# Fitting two helices to primosomal replication protein N

A binder covering a surface of strands and loops has a mixed chemical problem to solve. Exposed hydrophobic side chains sit next to amides, hydroxyls and charges, and any polar group that loses its water needs a new partner. Here that surface belongs to primosomal replication protein N from Betaproteobacteria, and the binder is a 78-residue miniprotein that meets it with two helices. All structures and binding effects below are model predictions, and experiments might show something different.

The target sequence: MSTNKVDLFATITAKEVLRYSPSGMPVLKFSVEHGSEQMEAKNQRRVMLNLDCVVLGDKAVELDQIEVGQTLSLCGFLMNKGVRSKWPVFNVQGFDKN

The starting binder: SEALRELIEDLEMVLPQIRFTERLLREMRESGEASGEEVRDARNNLREYRSMARNFIRAIREEIRAEARRAGIGPPNQ

Folding the sequences together gives this model.
């Protein structure tokens, strides 16, 4: 039994406006891009991953202060955006600047 | 109502965070491989998410009572 803990180096490509719910929960939706050269047993091209992200609470306020174009170490978990969606969202629970 | 829908959506966003973080803490304790800082960070995250969920549940209750008052069903809020 294991969680789907994900660690990812990624660059912020877009941020939505920082939002506060009626109860005061900060919510930031943003997008990232991960690019790397991934070589498994065969010659592969550059790997590009685009991923939608969400961060809640104090971390959302902190991340909102980081400019588009910055690269971060992100940690969190993946799930589908909704019960009927096959599109993932990265639920970010922590980050570090590099 | 729109207000109630938004509160329920916020609660639904927080619940997976709680579930994941509880499972992560259990795995950290069972494996013993996580650092003290990693455990503290997970505990702090869980505390924050639980606080958010409690606030949303309270706000949902308040909105239900307000809707009931507008419809003349529940006791007035004094």
């Amino acid at each position: 039994m294991s969680t789907n803990k994900v660690d990812l180096f990624a660059t912020i490509t877009a941020k939505e406006v920082l939002r506060y719910s009626p109860s005061g929960m900060p919510v930031l939706k943003f997008s990232v891009e991960h690019g790397s050269e991934q070589m498994e047993a065969k010659n592969q091209r550059r790997v590009m991953l685009n991923l939608d992200c969400v961060v809640l609470g104090d971390k959302a306020v902190e991340l909102d202060q980081i400019e588009v174009g910055q690269t971060l170490s992100l940690c969190g978990f993946l799930m589908n955006k909704g019960v009927r969606s096959k599109w993932p969202v990265f639920n970010v629970q922590g980050f570090d600047k590099n | 109502s729109e207000a109630l829908r938004e509160l329920i959506e916020d609660l639904e966003m927080v619940l997976p965070q709680i579930r994941f973080t509880e499972r992560l803490l259990r795995e950290m304790r069972e494996s013993g491989e996580a650092s003290g800082e990693e455990v503290r960070d997970a505990r702090n995250n869980l505390r924050e998410y639980r606080s958010m969920a409690r606030n949303f549940i309270r706000a949902i209750r308040e909105e239900i009572r307000a809707e009931a008052r507008r419809a003349g069903i529940g006791p007035p809020n004094q």

Each trial mutates the template, meaning the best design so far, and is compared with it. Mutations are always in the binder.

## The middle of the first helix

With Val14→Phe + Tyr49→Gln in place, predicted binding is far weaker than for the template. In the template, Val14 rests against target Met25, and Tyr49, on the second helix, lies against target Gln93. The variant cannot be placed reliably on the target. Crowding by the new ring and loss of the old one are both possible causes.

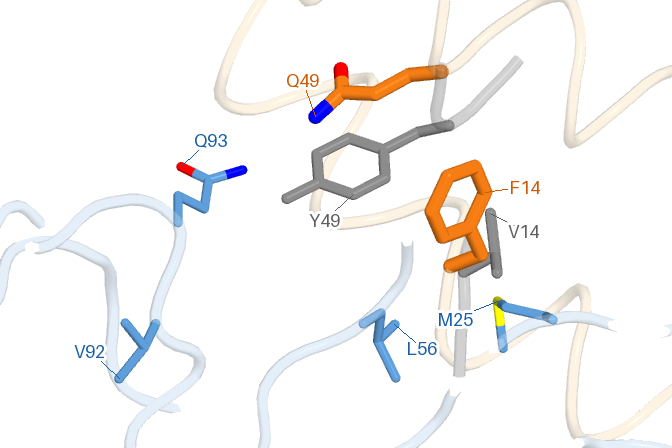
Val14→Phe + Tyr49→Gln near target Met25, Leu56, Val92 and Gln93, with old side chains gray, new ones orange and target residues blue. Throughout, dashed lines are the polar contacts of just the one model drawn; some don't hold up in repeat predictions, and the text doesn't count them.

Once Val14→Ile is in the sequence, expected affinity is lower. Isoleucine adds just one carbon, yet the binding mode becomes uncertain. The space beside target Met25 may have little room for anything larger than valine.

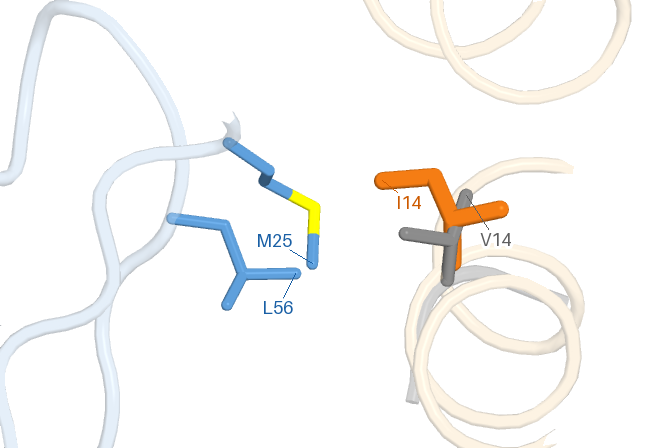
Val14→Ile beside target Met25 and Leu56.

Phe20→Leu renders the binder much less potent in the prediction. The phenylalanine ring touches target Thr3, Lys5, Phe77 and Gln93, and with leucine no dependable arrangement emerges. A smaller, branched side chain probably cannot span these residues as a flat ring does.

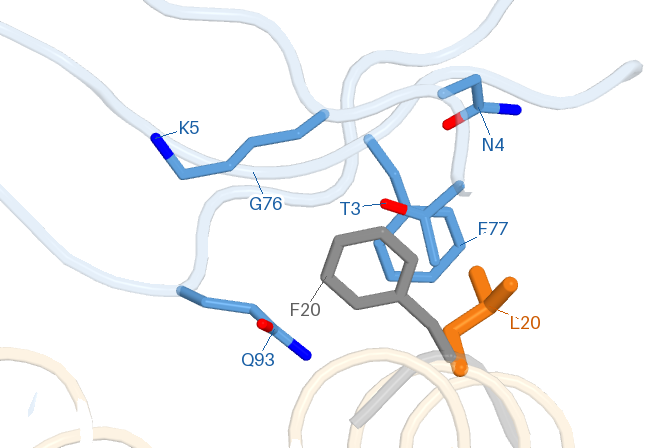
Phe20→Leu, laid onto the earlier design's pose, among target Thr3, Lys5, Phe77 and Gln93.

Grafting Leu24→Trp onto the template loosens its modelled grip. Leu24 only grazes target Thr3 and Lys5, and tryptophan leaves the complex poorly defined. A light contact evidently need not mean space for a large ring.

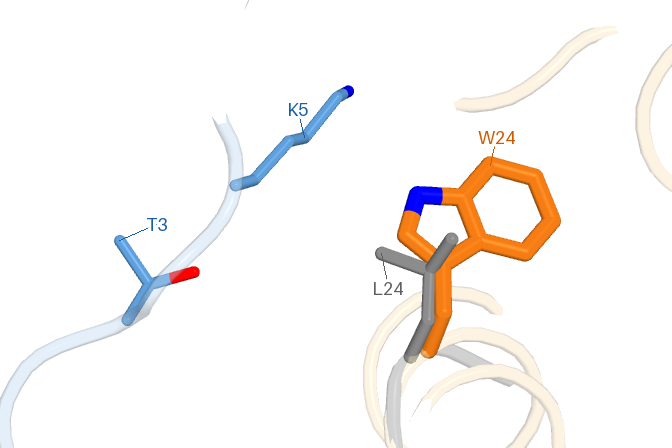
Leu24→Trp near target Thr3 and Lys5.

## The rim and the target's N-terminus

For Asp41→Glu, the prediction is that binding holds. Neither acid makes lasting contact with the target from this spot on the second helix, and the charge is the same. The template keeps aspartate.

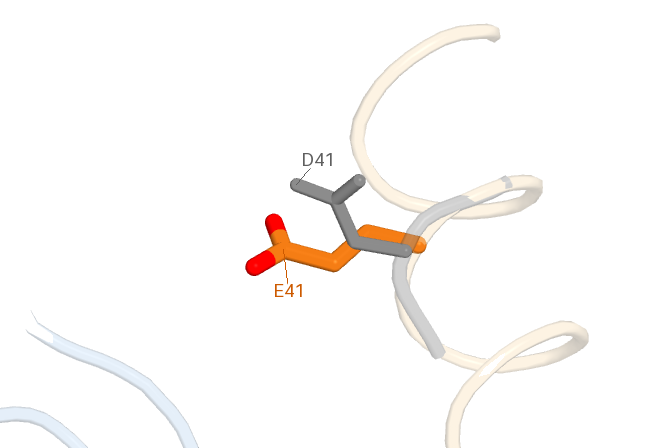
Asp41→Glu, with no target residue close enough to be drawn.

If the binder is given Glu27→Gln, it is predicted to bind about as well as before. Glu27 lies along target Met1, Ser2 and Thr3, hydrogen bonding to the latter two. Glutamine still touches Thr3 and bonds to the Met1 backbone instead. This end of the target seems to accept an amide as readily as an acid, and the template stays as it is.

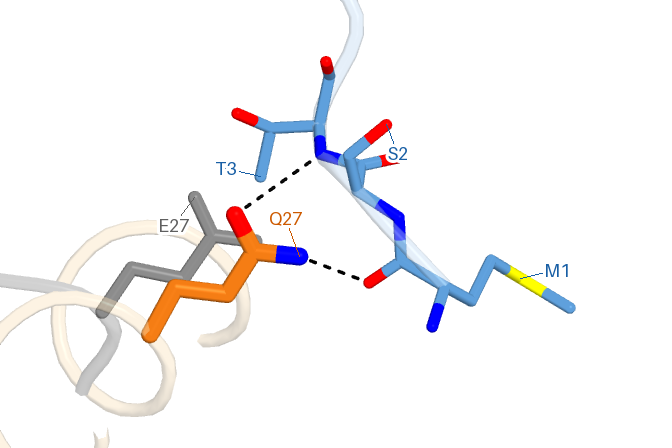
Glu27→Gln alongside target Met1, Ser2 and Thr3.

## The second helix at Ser23 and Met25

With Asn55→Val + Phe56→Leu in place, predicted binding is far stronger, and the variant becomes the template. Position 55 skims target Ser23 before and after, while leucine takes over phenylalanine's contacts with target Ser23 and Met25. The new contacts are elsewhere: binder Glu6 meets target Pro22, binder Met13 meets target Leu56, and binder Glu48 settles against target Asp58. The helices may sit more snugly with the smaller residue at 56, though neither mutation is tested alone.

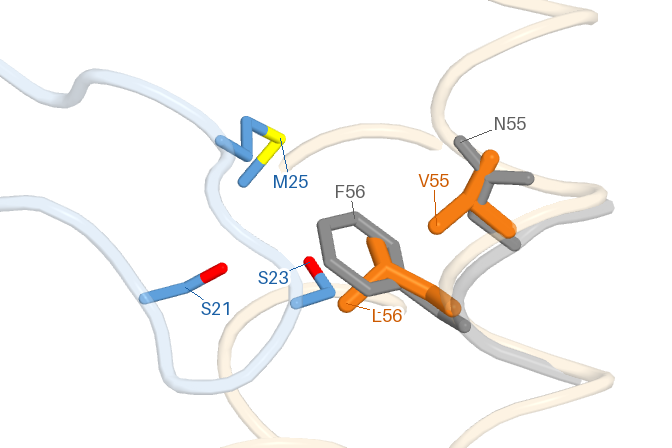
Asn55→Val + Phe56→Leu near target Ser21, Ser23 and Met25.

Once Val55→Glu is in the sequence, computed affinity is higher, so this mutation is carried forward too. Like valine, glutamate hardly reaches target Ser23, although binder Met52 now touches target Leu56. The local contacts do not explain the gain. Glutamate may simply suit an exposed helical position better.

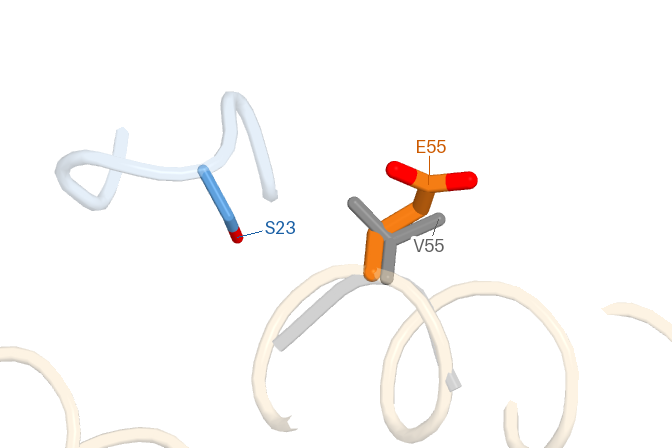
Val55→Glu near target Ser23.

## Around Phe77 and Gln93

Phe20→Tyr leaves the binder neither more nor less potent in the model. The ring stays against target Phe77 and Gln93 and trades Thr3 and Lys5 for Asn4. Binder Gln17 gains a hydrogen bond to target Asn91, while binder Glu27 loses its bonds to target Thr3. Set beside the leucine result, this suggests that the aromatic ring is what matters. Phenylalanine stays.

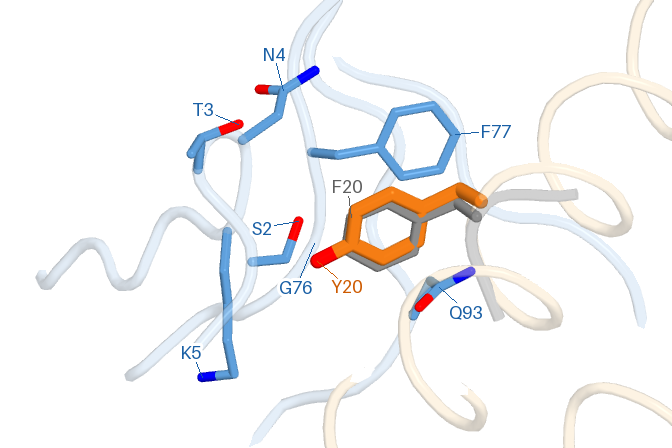
Phe20→Tyr among target Thr3, Asn4, Lys5, Phe77 and Gln93.

Grafting Arg23→Leu + Leu24→Met onto the template weakens its predicted hold. Arg23 lies against target Thr3, which leucine only brushes, while methionine makes firmer contact with target Lys5 than Leu24 did. Arginine's length and polar tip may suit this polar edge better, but either mutation could be responsible.

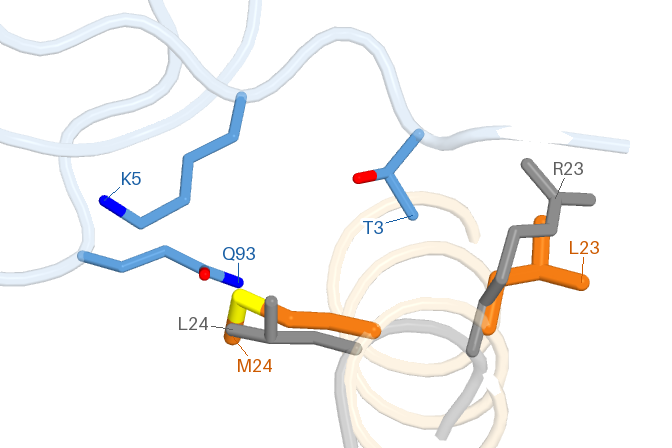
Arg23→Leu + Leu24→Met near target Thr3, Lys5 and Gln93.

In the case of Arg23→Gln + Tyr49→Gln, modelled binding worsens. Gln23 leaves target Thr3 for a faint contact with Met1, and Gln49 scarcely reaches target Gln93, where the tyrosine ring had rested. Binder Glu27 also loses contacts with target Ser2 and Thr3. A new salt bridge from binder Glu6 to target Arg19 apparently cannot make up for these losses.

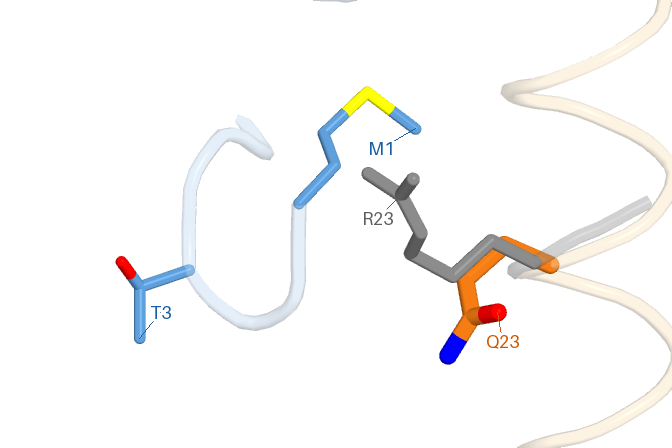
Arg23→Gln near target Met1 and Thr3.

If the binder is given Ala3→Met + Gln17→Asn, it is predicted to bind better, and this pair enters the template. Methionine reaches target Pro22, which alanine only grazed, offering a flexible nonpolar chain to the proline ring. The shorter Asn17 gives up target Leu56 but keeps the contact with Phe77 and the hydrogen bond to Gln93. The added cover on Pro22 is a plausible source of the gain, though it is not isolated here.

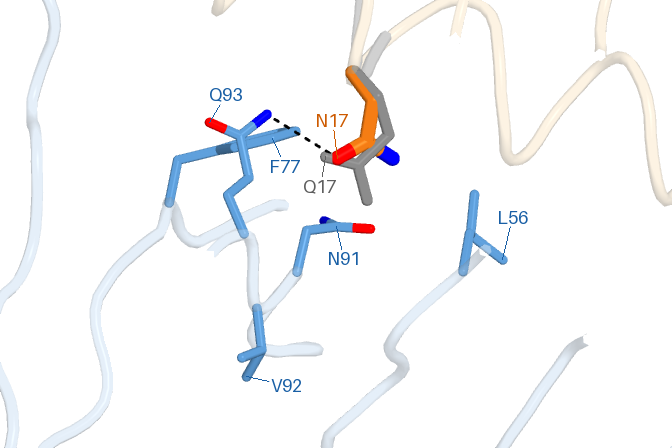
Gln17→Asn among target Leu56, Phe77, Asn91 and Gln93.

With Asn17→Gln + Phe20→Tyr in place, predicted binding is about the same, and the template is unchanged. Glutamine regains target Leu56 and hydrogen bonds to both Asn91 and Gln93. Tyrosine keeps target Phe77 and Gln93 but lets go of Thr3 and Lys5. Either amide seems workable at 17, and the extra hydrogen bond brings no net benefit in this pairing.

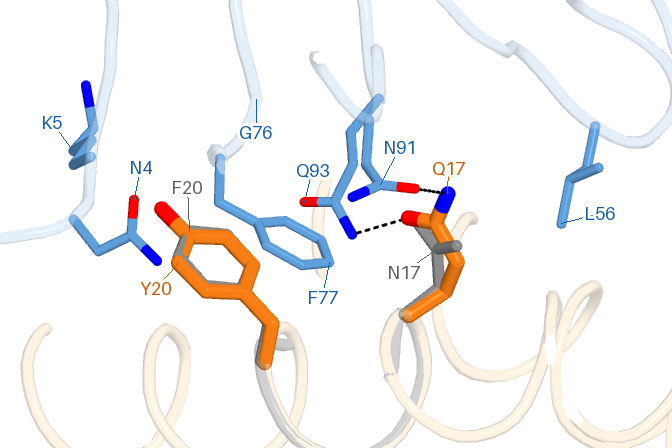
Asn17→Gln + Phe20→Tyr near target Leu56, Phe77, Asn91 and Gln93.

Once Phe20→Tyr + Glu48→Ser is in the sequence, expected affinity is essentially unchanged, and neither is kept. Tyrosine holds all of phenylalanine's partners except target Thr3. Glu48 touches target Gly57 and Asp58 and bonds to the Asp58 backbone, whereas serine makes no steady contact. Losing that bond may be offset by removing a negative charge from beside the target's aspartate.

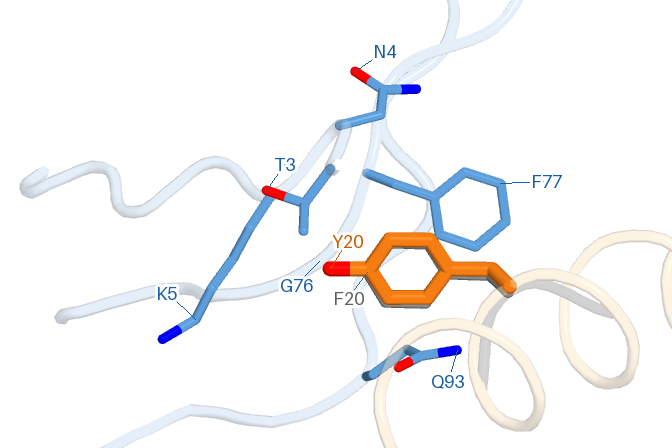
Phe20→Tyr near target Thr3, Lys5, Phe77 and Gln93.

## The stretch from Arg19 to Met25

Glu27→Asp + Leu56→Asp renders the binder far less potent in the prediction. Glu27 had lain against target Ser2 and Thr3, and binder Leu56 against target Ser23 and Met25. The variant finds no convincing placement. Pressing a carboxylate against methionine is probably costly, though the shorter reach at 27 may contribute.

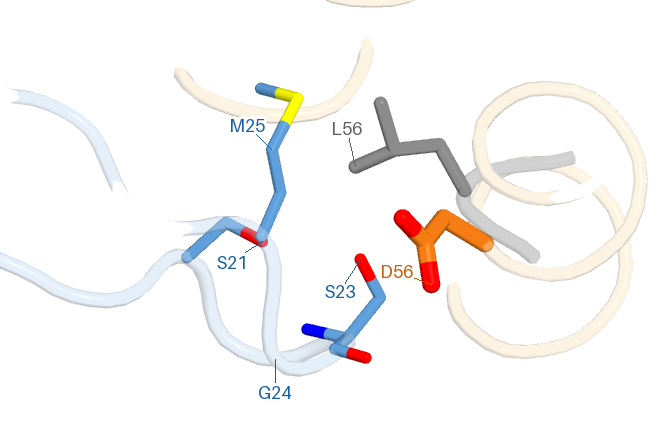
Leu56→Asp, laid onto the earlier design's pose, near target Ser21, Ser23 and Met25.

Grafting Leu7→Arg + Asp10→Lys onto the template greatly loosens its computed grip. Leu7 covers target Pro22, while Asp10 forms a salt bridge with target Arg19 and touches Ser21 and Met25. The variant's position is uncertain, but it plausibly suffers both from lost nonpolar cover and from positive charge near the target's arginine.

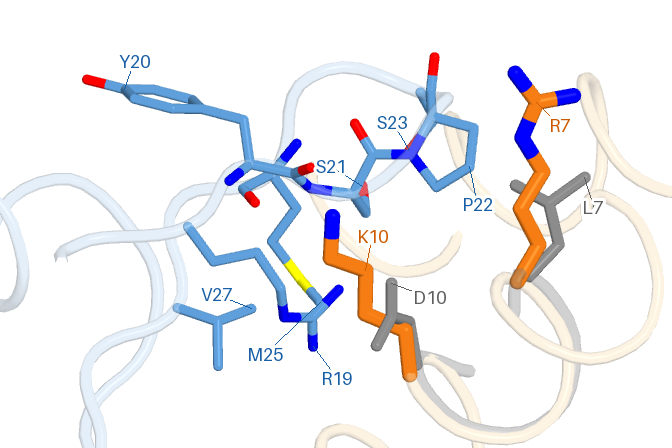
Leu7→Arg + Asp10→Lys, laid onto the earlier design's pose, near target Arg19, Ser21, Pro22 and Met25.

For Glu6→Asp, the model indicates that binding holds, and glutamate stays. Glu6 pairs with target Arg19 and touches Pro22, and the shorter aspartate keeps neither contact. This salt bridge seems dispensable, perhaps because binder Asp10 also serves Arg19 in the template.

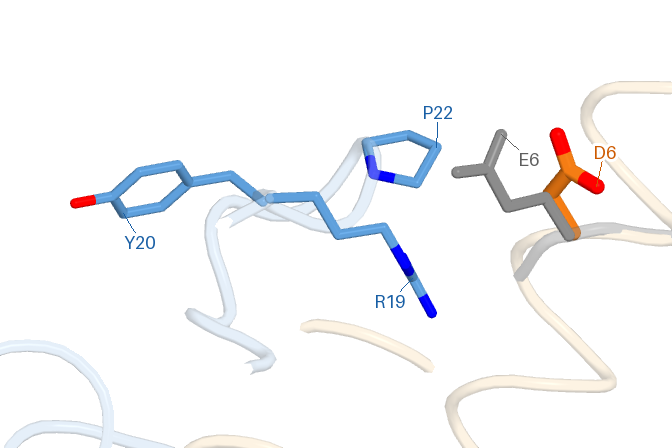
Glu6→Asp near target Arg19, Tyr20 and Pro22.

## Both flanks of the interface

If the binder is given Pro16→Tyr + Glu48→Leu, it is predicted to bind far worse. Pro16 fits against target Phe77 and Met79, and Glu48 bonds to the backbone of target Asp58. No trustworthy complex results. Since serine was tolerated at 48, suspicion falls on the bulky tyrosine, although leucine beside the target's aspartate could also hurt.

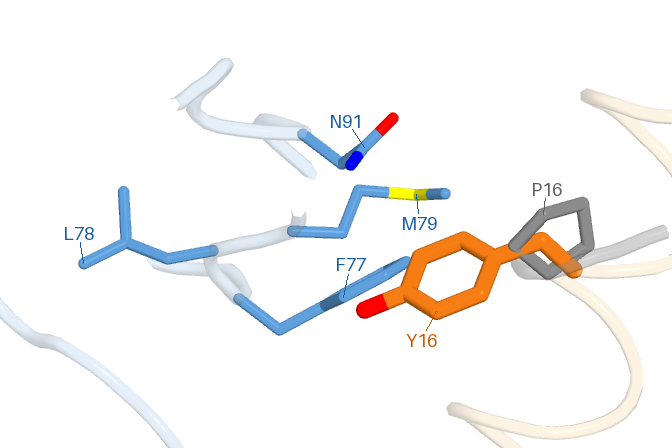
Pro16→Tyr, laid onto the earlier design's pose, near target Phe77, Met79 and Asn91.

With Phe20→Tyr + Leu56→Lys in place, predicted binding is far weaker. Tyrosine retains target Phe77 and Gln93 but loses Thr3 and Lys5. Lysine still touches target Met25 and adds hydrogen bonds to Ser21 and Ser23, while binder Glu6 slips off target Pro22. Tyr20 was tolerated in earlier trials, so lysine is the likelier cause: its new bonds may not repay the cost of partly burying a charge.

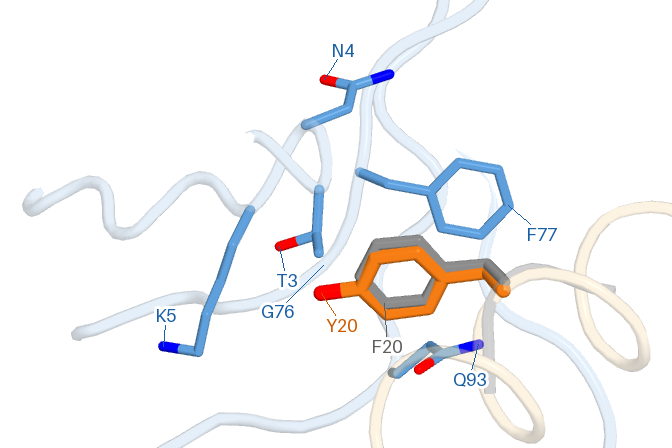
Phe20→Tyr near target Thr3, Lys5, Phe77 and Gln93.

## The whole interface

The best design carries Ala3→Met + Gln17→Asn + Asn55→Glu + Phe56→Leu. It is predicted to bind far better than the starting design, with a confidently modelled interface.

Its sequence: SEMLRELIEDLEMVLPNIRFTERLLREMRESGEASGEEVRDARNNLREYRSMARELIRAIREEIRAEARRAGIGPPNQ

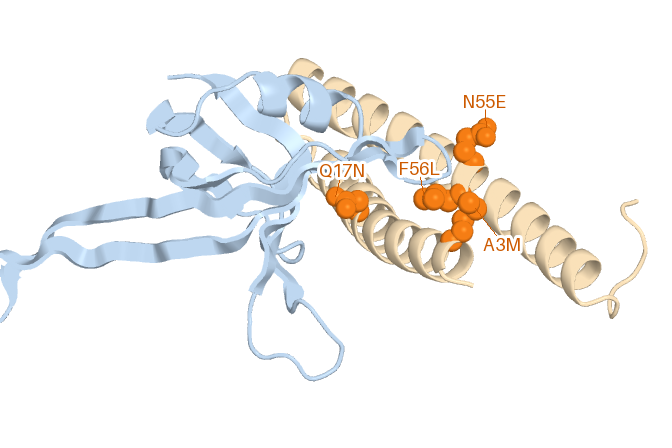
The final complex, with the target pale blue, the binder pale orange and side chains that differ from the start as orange spheres.

The predictions favor nonpolar cover on target Pro22 and Met25, supplied by binder Met3, Leu7, Val14, Met52 and Leu56. Against target Phe77 and Gln93, they favor an aromatic ring at binder position 20, either phenylalanine or tyrosine, and an amide at 17 that bonds to Gln93. They also support keeping binder Asp10 opposite target Arg19, along with Pro16, Arg23 and Tyr49, although these were only changed in pairs. Glutamate is preferred to valine at 55, and positions 6, 27, 41 and 48 tolerate some polar substitutions.

The changes to avoid, on these predictions, are extra bulk at 14 or 24 and loss of the ring at 20. Paired mutations also warn against a large residue at 16, positive charge at 7 and 10, and either charge at 56.